# Remodelling an antibody interface against a YozE SAM-like protein

The starting design is an antibody Fv that the model cannot place reliably on its target, a YozE SAM-like domain-containing protein from Bacillales. All structures and binding outcomes here are computed predictions, not measurements.

Target: MDFIRYDKKTNVYSPLVQQYLNYCKSHPEENDKPGDIYDRFYSFLTDLLGMDEREALEETAYWMNQVCDLMD

Starting design: VH: EVQLVQSGAEVKKPGASVKVSCKASGYTFRGYLIHWVRQAPGQGLEWIGGIFLFRGKIFYRRKFQGRVTMTADTSTSTVYMELSSLRSEDTAVYYCARDYRGTFAFGYWGQGTLVTVSS VL: DVQVTQSPSSLSASVGDRVTITCRSSESIDDSKPYHGLSWYLHKPGKAPQLLIYEISNRASGVPDRFSGSGSGTDFTLTISSLQPEDFATYYCQQTSGLSYTFGQGTKVEIK

Structure prediction before any mutation:
């Protein structure tokens, strides 16, 4: 990977992505929600965690960019 | 390679509108923000706004709110910026730029489009 | 509104000189978040800006190691350890936070 934004020792994903993935393990109904995983993650941040929309967009953009950069 | 190719120079009269295009290639178009930045003669760089195709979110600097419209055409991987009610101080080189590897720095830039507003 | 102020506005230097440019943000940069940061650009007339430094201290791909960035909180520095002929340009810092992107006013580095 040509880009390192954070400490490699902690993970490729941000702590909030890890929190969401853990939430999904204990809430299988999450897989029934509309949209892709990024739409669901965004809604998790805004609706369940009460995160401000701008910050939720930043978190979601960061995850999408990391995945796209790995696939390129 | 990541490439951003902009439309050609424009000459406009005060009160008109201009629409500048930025055609992107070499990456996953939906996954990155595209920004617009301008530089007027003798002035510094000025961020105008950006577009994130995820949920169609558009962010304008307050100064430009009401005069700028940003749109995208995913079928052609092209972003547009339209600036209305042009004034002489809008004379500038306009750049589109893309995020650098998820850092939110502007790592890839178009070649620039000169917009001249003259009476 | 985050404001970003550069110092100096211009400087004169010779090839081989060590050059230091400072950047001050009106709000502290939370560098614990990967999408908050400060970046540096080089800009020459007739060319697009070029990213030099992202996330305060990381060199972008292809940027020579004579360029370095440092700082934290509100105060940041770009250093060119040995100025080269191609380094005469205008330099901009930029903060990124909250999907707001503010450039400093620029620092013009001129040949003495």
């Amino acid at each position: 990977m040509d880009f390192i934004r954070y400490d490699k020792k902690t993970n490729v994903y941000s702590p909030l992505v890890q929190q969401y993935l853990n939430y999904c393990k204990s809430h299988p109904e999450e897989n029934d929600k509309p949209g892709d995983i990024y739409d669901r993650f965004y809604s998790f941040l805004t609706d369940l965690l009460g995160m401000d929309e701008r910050e939720a967009l930043e978190e979601t953009a960061y995850w999408m960019n990391q995945v796209c950069d790995l696939m390129d | 390679e990541v490439q951003l190719v902009q439309s050609g120079a424009e000459v406009k009269k005060p009160g008109a509108s201009v629409k500048v295009s930025c055609k992107a290639s070499g990456y996953t178009f939906r996954g990155y923000l595209i920004h617009w930045v301008r530089q007027a003669p003798g002035q510094g760089l000025e961020w105008i706004g950006g577009i994130f195709l995820f949920r169609g979110k558009i962010f304008y600097r307050r100064k430009f709110q009401g005069r700028v419209t940003m749109t995208a055409d995913t079928s052609t991987s092209t972003v547009y910026m339209e600036l209305s009610s042009l004034r002489s101080e809008d004379t500038a080189v306009y750049y589109c730029a893309r995020d650098y590897r998820g850092t939110f720095a502007f790592g890839y830039w178009g070649q620039g489009t000169l917009v001249t507003v003259s009476s | 509104d985050v404001q970003v102020t550069q110092s100096p506005s211009s400087l004169s230097a010779s090839v081989g000189d060590r050059v230091t440019i400072t950047c001050r943000s009106s709000e502290s940069i939370d560098d614990s978040k990967p999408y908050h940061g400060l970046s540096w650009y080089l800009h020459k007339p007739g060319k697009a800006p070029q990213l030099l430094i992202y996330e305060i201290s990381n060199r972008a791909s292809g940027v020579p190691d004579r360029f370095s960035g440092s700082g934290s909180g509100t105060d940041f520095t770009l250093t060119i350890s040995s100025l080269q002929p191609e380094d005469f340009a205008t330099y901009y810092c930029q903060q990124t936070s909250g999907l707001s992107y503010t450039f400093g006013q620029g620092t013009k580095v001129e040949i003495k």

Binder residues are marked HC (heavy chain) or LC (light chain), and numbering is sequential along each chain. Each round modifies the best design so far, and only predicted improvements are carried forward.

## Round 1: LC Leu99 to Glu

LC Leu99, in CDR-L3, begins without assignable contacts. Once Glu is introduced, the binder is predicted to bind more tightly, and the replacement is kept. The new residue forms a backbone hydrogen bond with target Arg54, which does not itself explain a preference for glutamate.

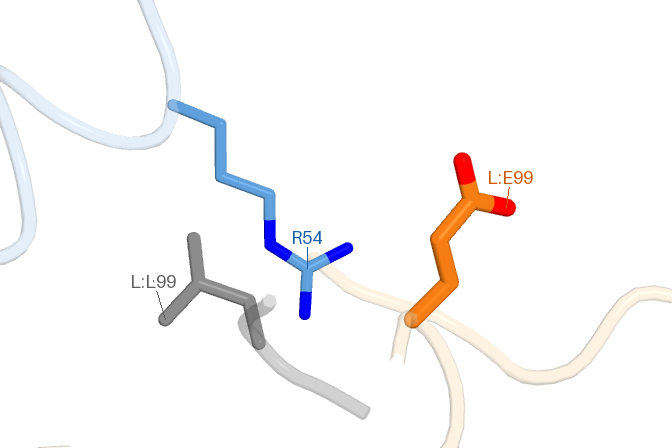
LC Leu99 to Glu beside target Arg54, with the old side chain gray, the new orange and the target blue. Dashes in these pictures mark polar contacts in a single prediction; the description keeps to bonds found in a majority of the models.

## Round 2: LC Pro34 to Val

LC Pro34, in CDR-L1, rests against target Tyr6 and Tyr62. With Val in place, the modelled binder underperforms the best design so far. It has no reliable pose, perhaps because proline's ring shapes the loop against these aromatics.

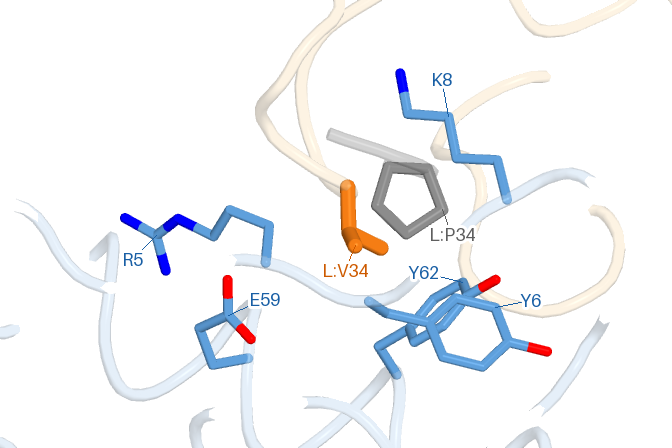
LC Pro34 to Val, with target Tyr6 and Tyr62.

## Round 3: HC Phe52 to Thr, LC Asp31 to Gln, LC Pro34 to Trp

HC Phe52, in CDR-H2, covers target Leu57, Ala61 and Met64. In CDR-L1, LC Asp31 contacts target Lys8, with a backbone hydrogen bond, and LC Pro34 meets both tyrosines. In the model, these replacements render the binder less sticky. Its placement becomes uncertain, plausibly through lost hydrophobic contact or loop rigidity.

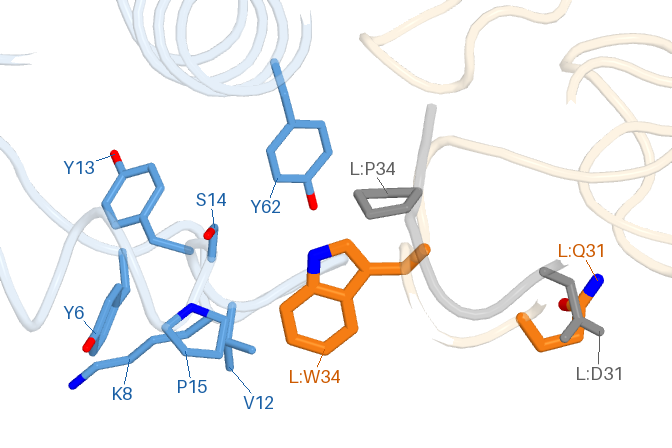
LC Pro34 to Trp and LC Asp31 to Gln, with target Tyr6, Lys8 and Tyr62.

## Round 4: HC Tyr100 to His

HC Tyr100, in CDR-H3, has no persistent target contact. According to the model, His likely has little effect on binding. It too finds no steady partner.

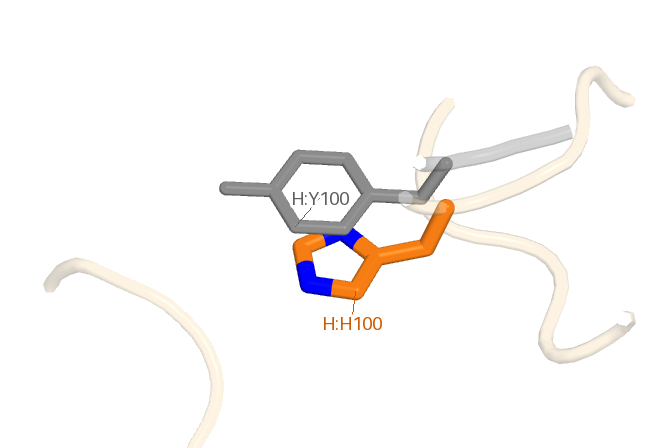
HC Tyr100 to His, with no target residue near enough to draw.

## Round 5: HC Ile58 to Pro, LC Ile29 to Val, LC Glu99 to Leu

HC Ile58 (CDR-H2) and LC Ile29 (CDR-L1) lack stable contacts, while LC Glu99 bonds to target Arg54. Adding these replacements should leave predicted binding about the same. The restored leucine lies against target Arg54 and Glu58, with a backbone hydrogen bond to the latter, so glutamate seems dispensable in this combination.

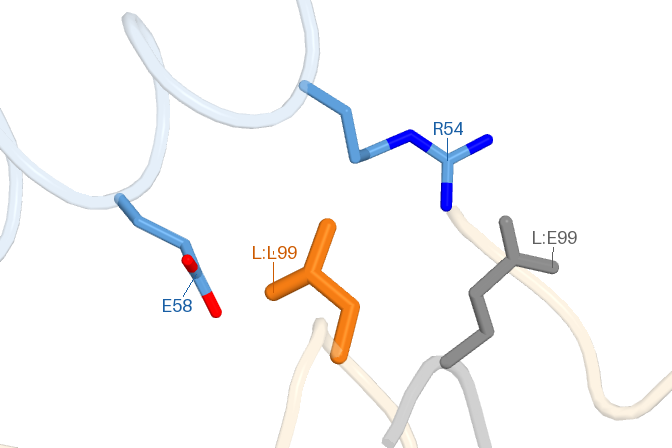
LC Glu99 to Leu, with target Arg54 and Glu58.

## Round 6: HC Leu33 to Asn

HC Leu33, in CDR-H1, grazes target Ala61. Once Asn is introduced, predicted binding tightens, and the replacement stays. Asparagine's contact is equally faint, but HC Phe52 now reaches target Glu58 while hydrogen bonds to target Gln66 and Asp69 disappear. The benefit may be indirect.

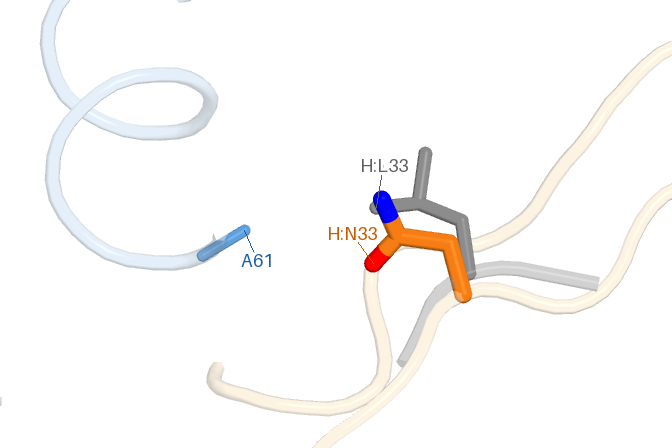
HC Leu33 to Asn beside target Ala61.

## Round 7: HC Asp99 to Pro

HC Asp99, in CDR-H3, brushes target Asn65. With Pro in place, the modelled binder roughly matches the best design so far. The local contact stays marginal, and changes elsewhere may cancel: HC Phe104 gains target Ala61 and Tyr62, while HC Arg30 loses its salt bridge to target Asp39.

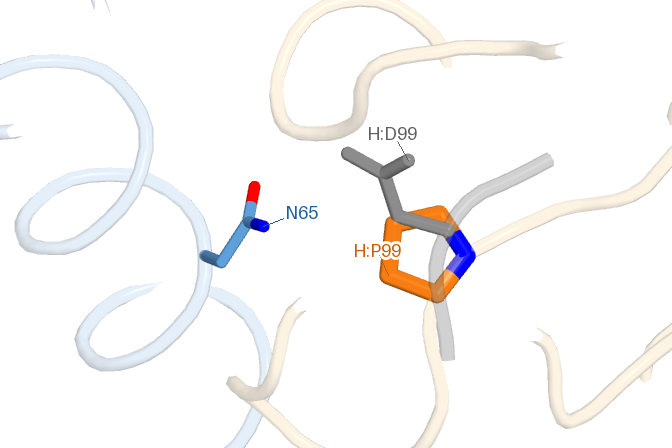
HC Asp99 to Pro beside target Asn65.

## Round 8: HC Asp99 to Pro, HC Tyr100 to His, HC Thr103 to Ser

HC Asp99 and HC Thr103 only skim target Asn65, and HC Tyr100 is unengaged. In the model, the combination renders the binder stickier, and all three are retained. HC His100 and HC Ser103 form backbone hydrogen bonds with target Asn65, and HC Thr28 bonds to target Asp69. CDR-H3 may fit better, although serine is never tested alone.

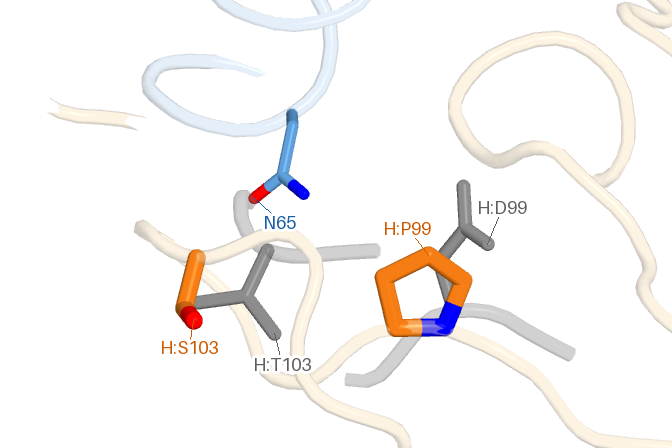
HC Thr103 to Ser and HC Asp99 to Pro, with target Asn65.

## Round 9: LC Ser100 to Leu

LC Ser100, in CDR-L3, makes no lasting contact. The model suggests that Leu diminishes binding. Leucine scarcely reaches target Arg54, and light-chain polar contacts to target Glu58 and Glu59 are lost, possibly because its bulk disturbs neighbouring residues.

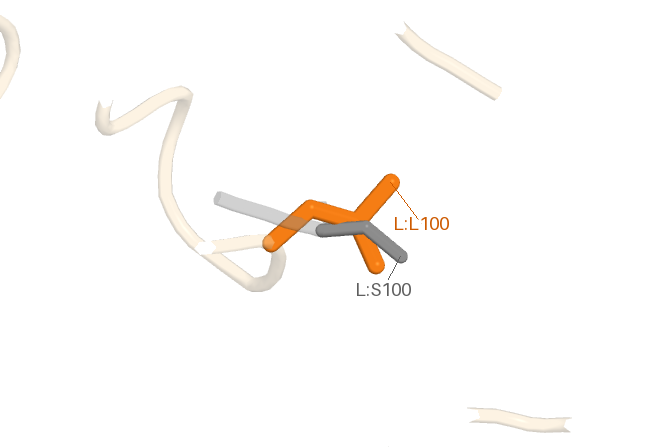
LC Ser100 to Leu, with no target residue near enough to draw.

## Round 10: LC His36 to Lys

LC His36, in CDR-L1, lightly contacts target Glu58. Adding Lys is expected to make little difference to binding. A salt bridge to that glutamate forms, perhaps offset by the cost of desolvating the charges.

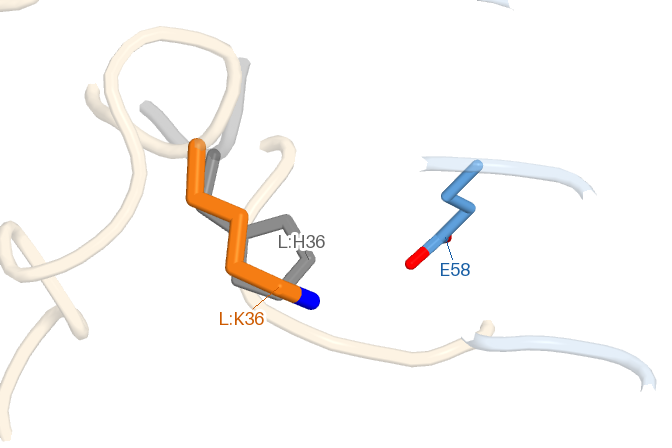
LC His36 to Lys beside target Glu58.

## Round 11: HC Ser103 to Asp, LC Gly98 to Lys

HC Ser103 bonds to target Asn65, and LC Gly98, in CDR-L3, grazes target Arg54. Once both are replaced, predicted binding becomes far weaker. The aspartate loses that bond and merely brushes target Tyr62, the lysine gains nothing, and HC Thr28 releases target Asp69. Either charge may be unwelcome, one near an acidic helix and the other beside arginine.

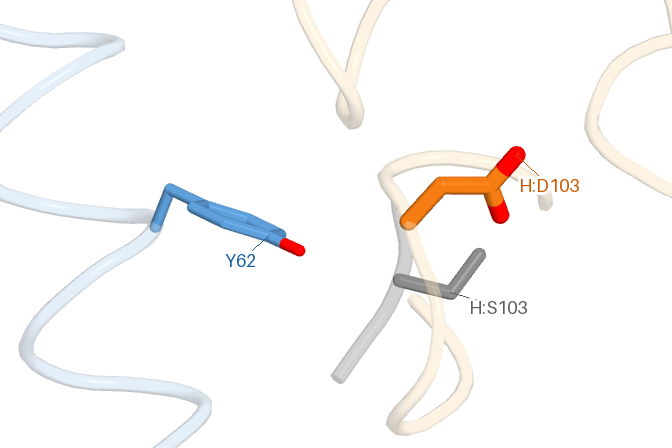
HC Ser103 to Asp, with target Tyr62.

## Round 12: HC Ile58 to Pro, LC His36 to Lys

HC Ile58 has no steady partner, and LC His36 skims target Glu58. With both replacements in place, the binder is predicted to outbind the best design so far, and both are kept. Neither gains contacts, but HC Phe52 adds target Arg54 while HC Phe54 leaves target Tyr38 and Asp39. Since lysine alone is neutral, proline seems to contribute, perhaps by adjusting CDR-H2.

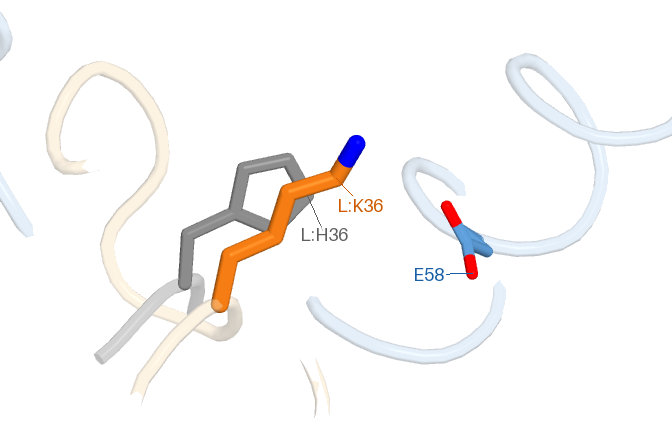
LC His36 to Lys, with target Glu58.

## Round 13: HC Gly31 to Val, LC Tyr35 to Lys

HC Gly31, in CDR-H1, lightly contacts target Ala61, Met64, Asn65 and Cys68. LC Tyr35, in CDR-L1, lies across target Glu58, Glu59 and Tyr62, hydrogen-bonding to Glu59. In the model, the pair renders the binder much less sticky. Valine meets target Met64 and Cys68, and lysine bridges to Glu58 but abandons Glu59. HC Thr28 also loses its hold. Crowding by valine or loss of the ring could be responsible.

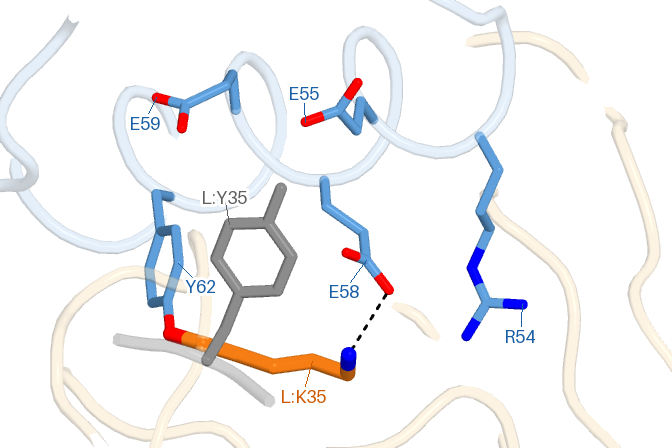
LC Tyr35 to Lys, with target Glu58, Glu59 and Tyr62.

## Round 14: HC Phe52 to Tyr, LC Glu99 to Asp

HC Phe52 covers target Arg54, Leu57, Glu58 and Ala61, and LC Glu99 bonds to the same arginine. According to the model, the pair likely diminishes binding. Target Arg54 gains a hydrogen bond from tyrosine and a salt bridge from aspartate, but LC Tyr101 loses its bond to target Glu58. The new polar contacts may not repay their desolvation.

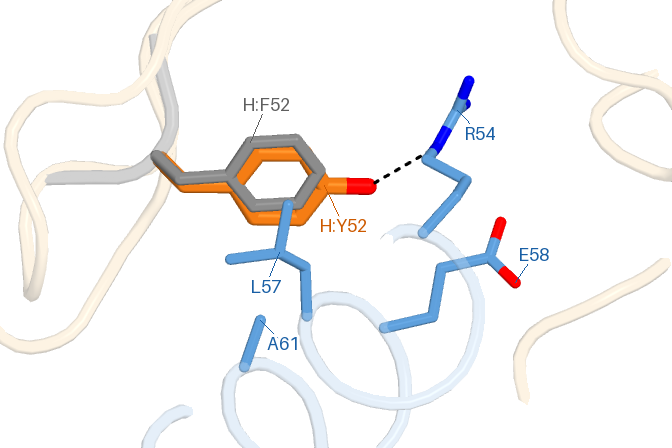
HC Phe52 to Tyr, with target Arg54, Leu57, Glu58 and Ala61.

## Round 15: HC Arg55 to Tyr, LC Tyr101 to Arg

HC Arg55 (CDR-H2) leans on target Tyr42 and Leu57, and LC Tyr101 (CDR-L3) hydrogen-bonds to target Glu58. Adding both replacements is expected to make binding far weaker. No dependable pose remains, so contacts cannot identify the cause.

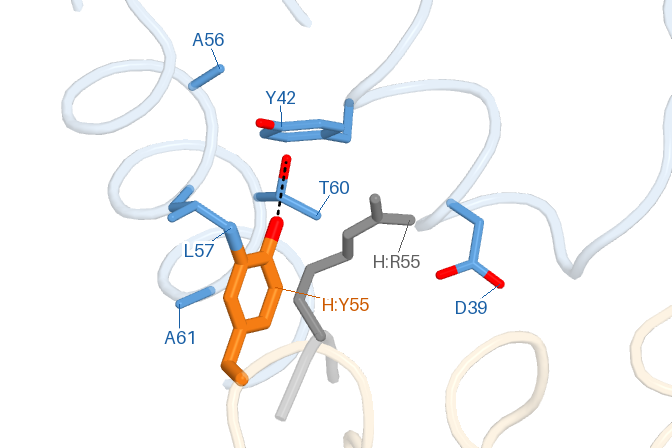
HC Arg55 to Tyr, with target Tyr42 and Leu57.

## Round 16: HC Gly31 to Ala, HC Phe52 to His, LC Ser32 to Gly

HC Gly31 skirts the helix around target Met64, HC Phe52 spans target Arg54 to Ala61, and LC Ser32 (CDR-L1) is unengaged. Once all three are replaced, predicted binding weakens. Alanine meets target Met64, histidine retains only target Leu57 and Glu58, and HC Thr28 again loses contacts. Reduced aromatic coverage or crowding in CDR-H1 may explain this.

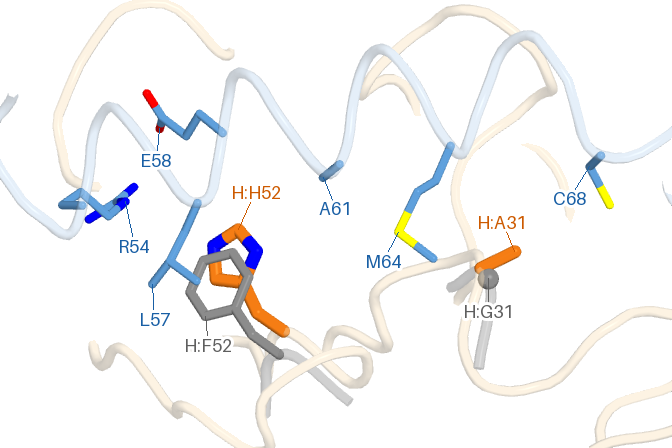
HC Phe52 to His and HC Gly31 to Ala, with target Leu57, Glu58 and Met64.

## The resulting design

The best design comes from round 12. It carries HC Asn33, Pro58, Pro99, His100 and Ser103 with LC Lys36 and Glu99, has a confidently modelled interface, and is predicted to bind far better than the start.

Final design: VH: EVQLVQSGAEVKKPGASVKVSCKASGYTFRGYNIHWVRQAPGQGLEWIGGIFLFRGKPFYRRKFQGRVTMTADTSTSTVYMELSSLRSEDTAVYYCARPHRGSFAFGYWGQGTLVTVSS VL: DVQVTQSPSSLSASVGDRVTITCRSSESIDDSKPYKGLSWYLHKPGKAPQLLIYEISNRASGVPDRFSGSGSGTDFTLTISSLQPEDFATYYCQQTSGESYTFGQGTKVEIK

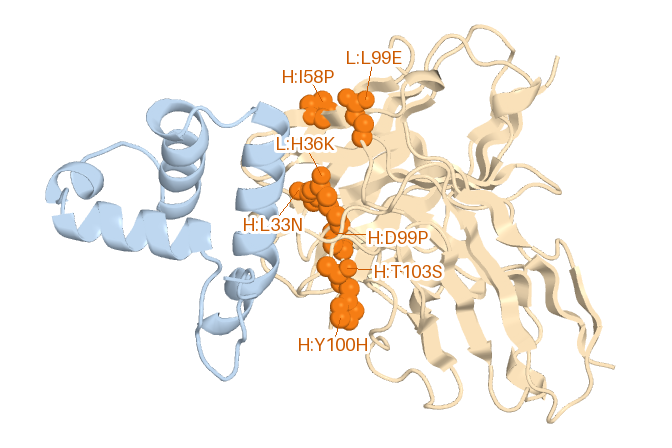
The final complex, with the target pale blue, the binder pale orange and changed side chains as orange spheres.

## What the target asks of a binder

The predictions favor aromatic coverage of the target helix from Arg54 to Met64, supplied by HC Phe52, Phe54 and Phe104 and LC Tyr35, with LC Pro34 against target Tyr62. Hydrogen bonds join the CDR-H3 backbone to target Asn65, HC Thr28 to target Asp69, and LC Tyr101 to target Glu58. Basic residues meet the surrounding acids: HC Arg30 pairs with target Asp36 and Asp39, HC Lys57 with target Glu53, and LC Lys33 with target Glu59.

The predictions disfavor replacing LC Pro34 or enlarging LC Ser100. Combined replacements argue, less directly, for keeping HC Phe52, HC Arg55 and both of these LC tyrosines, and for small, uncharged residues at HC 31, HC 103 and LC 98. An added salt bridge is no assurance of better predicted binding, and the gains seem to owe more to how the loops sit.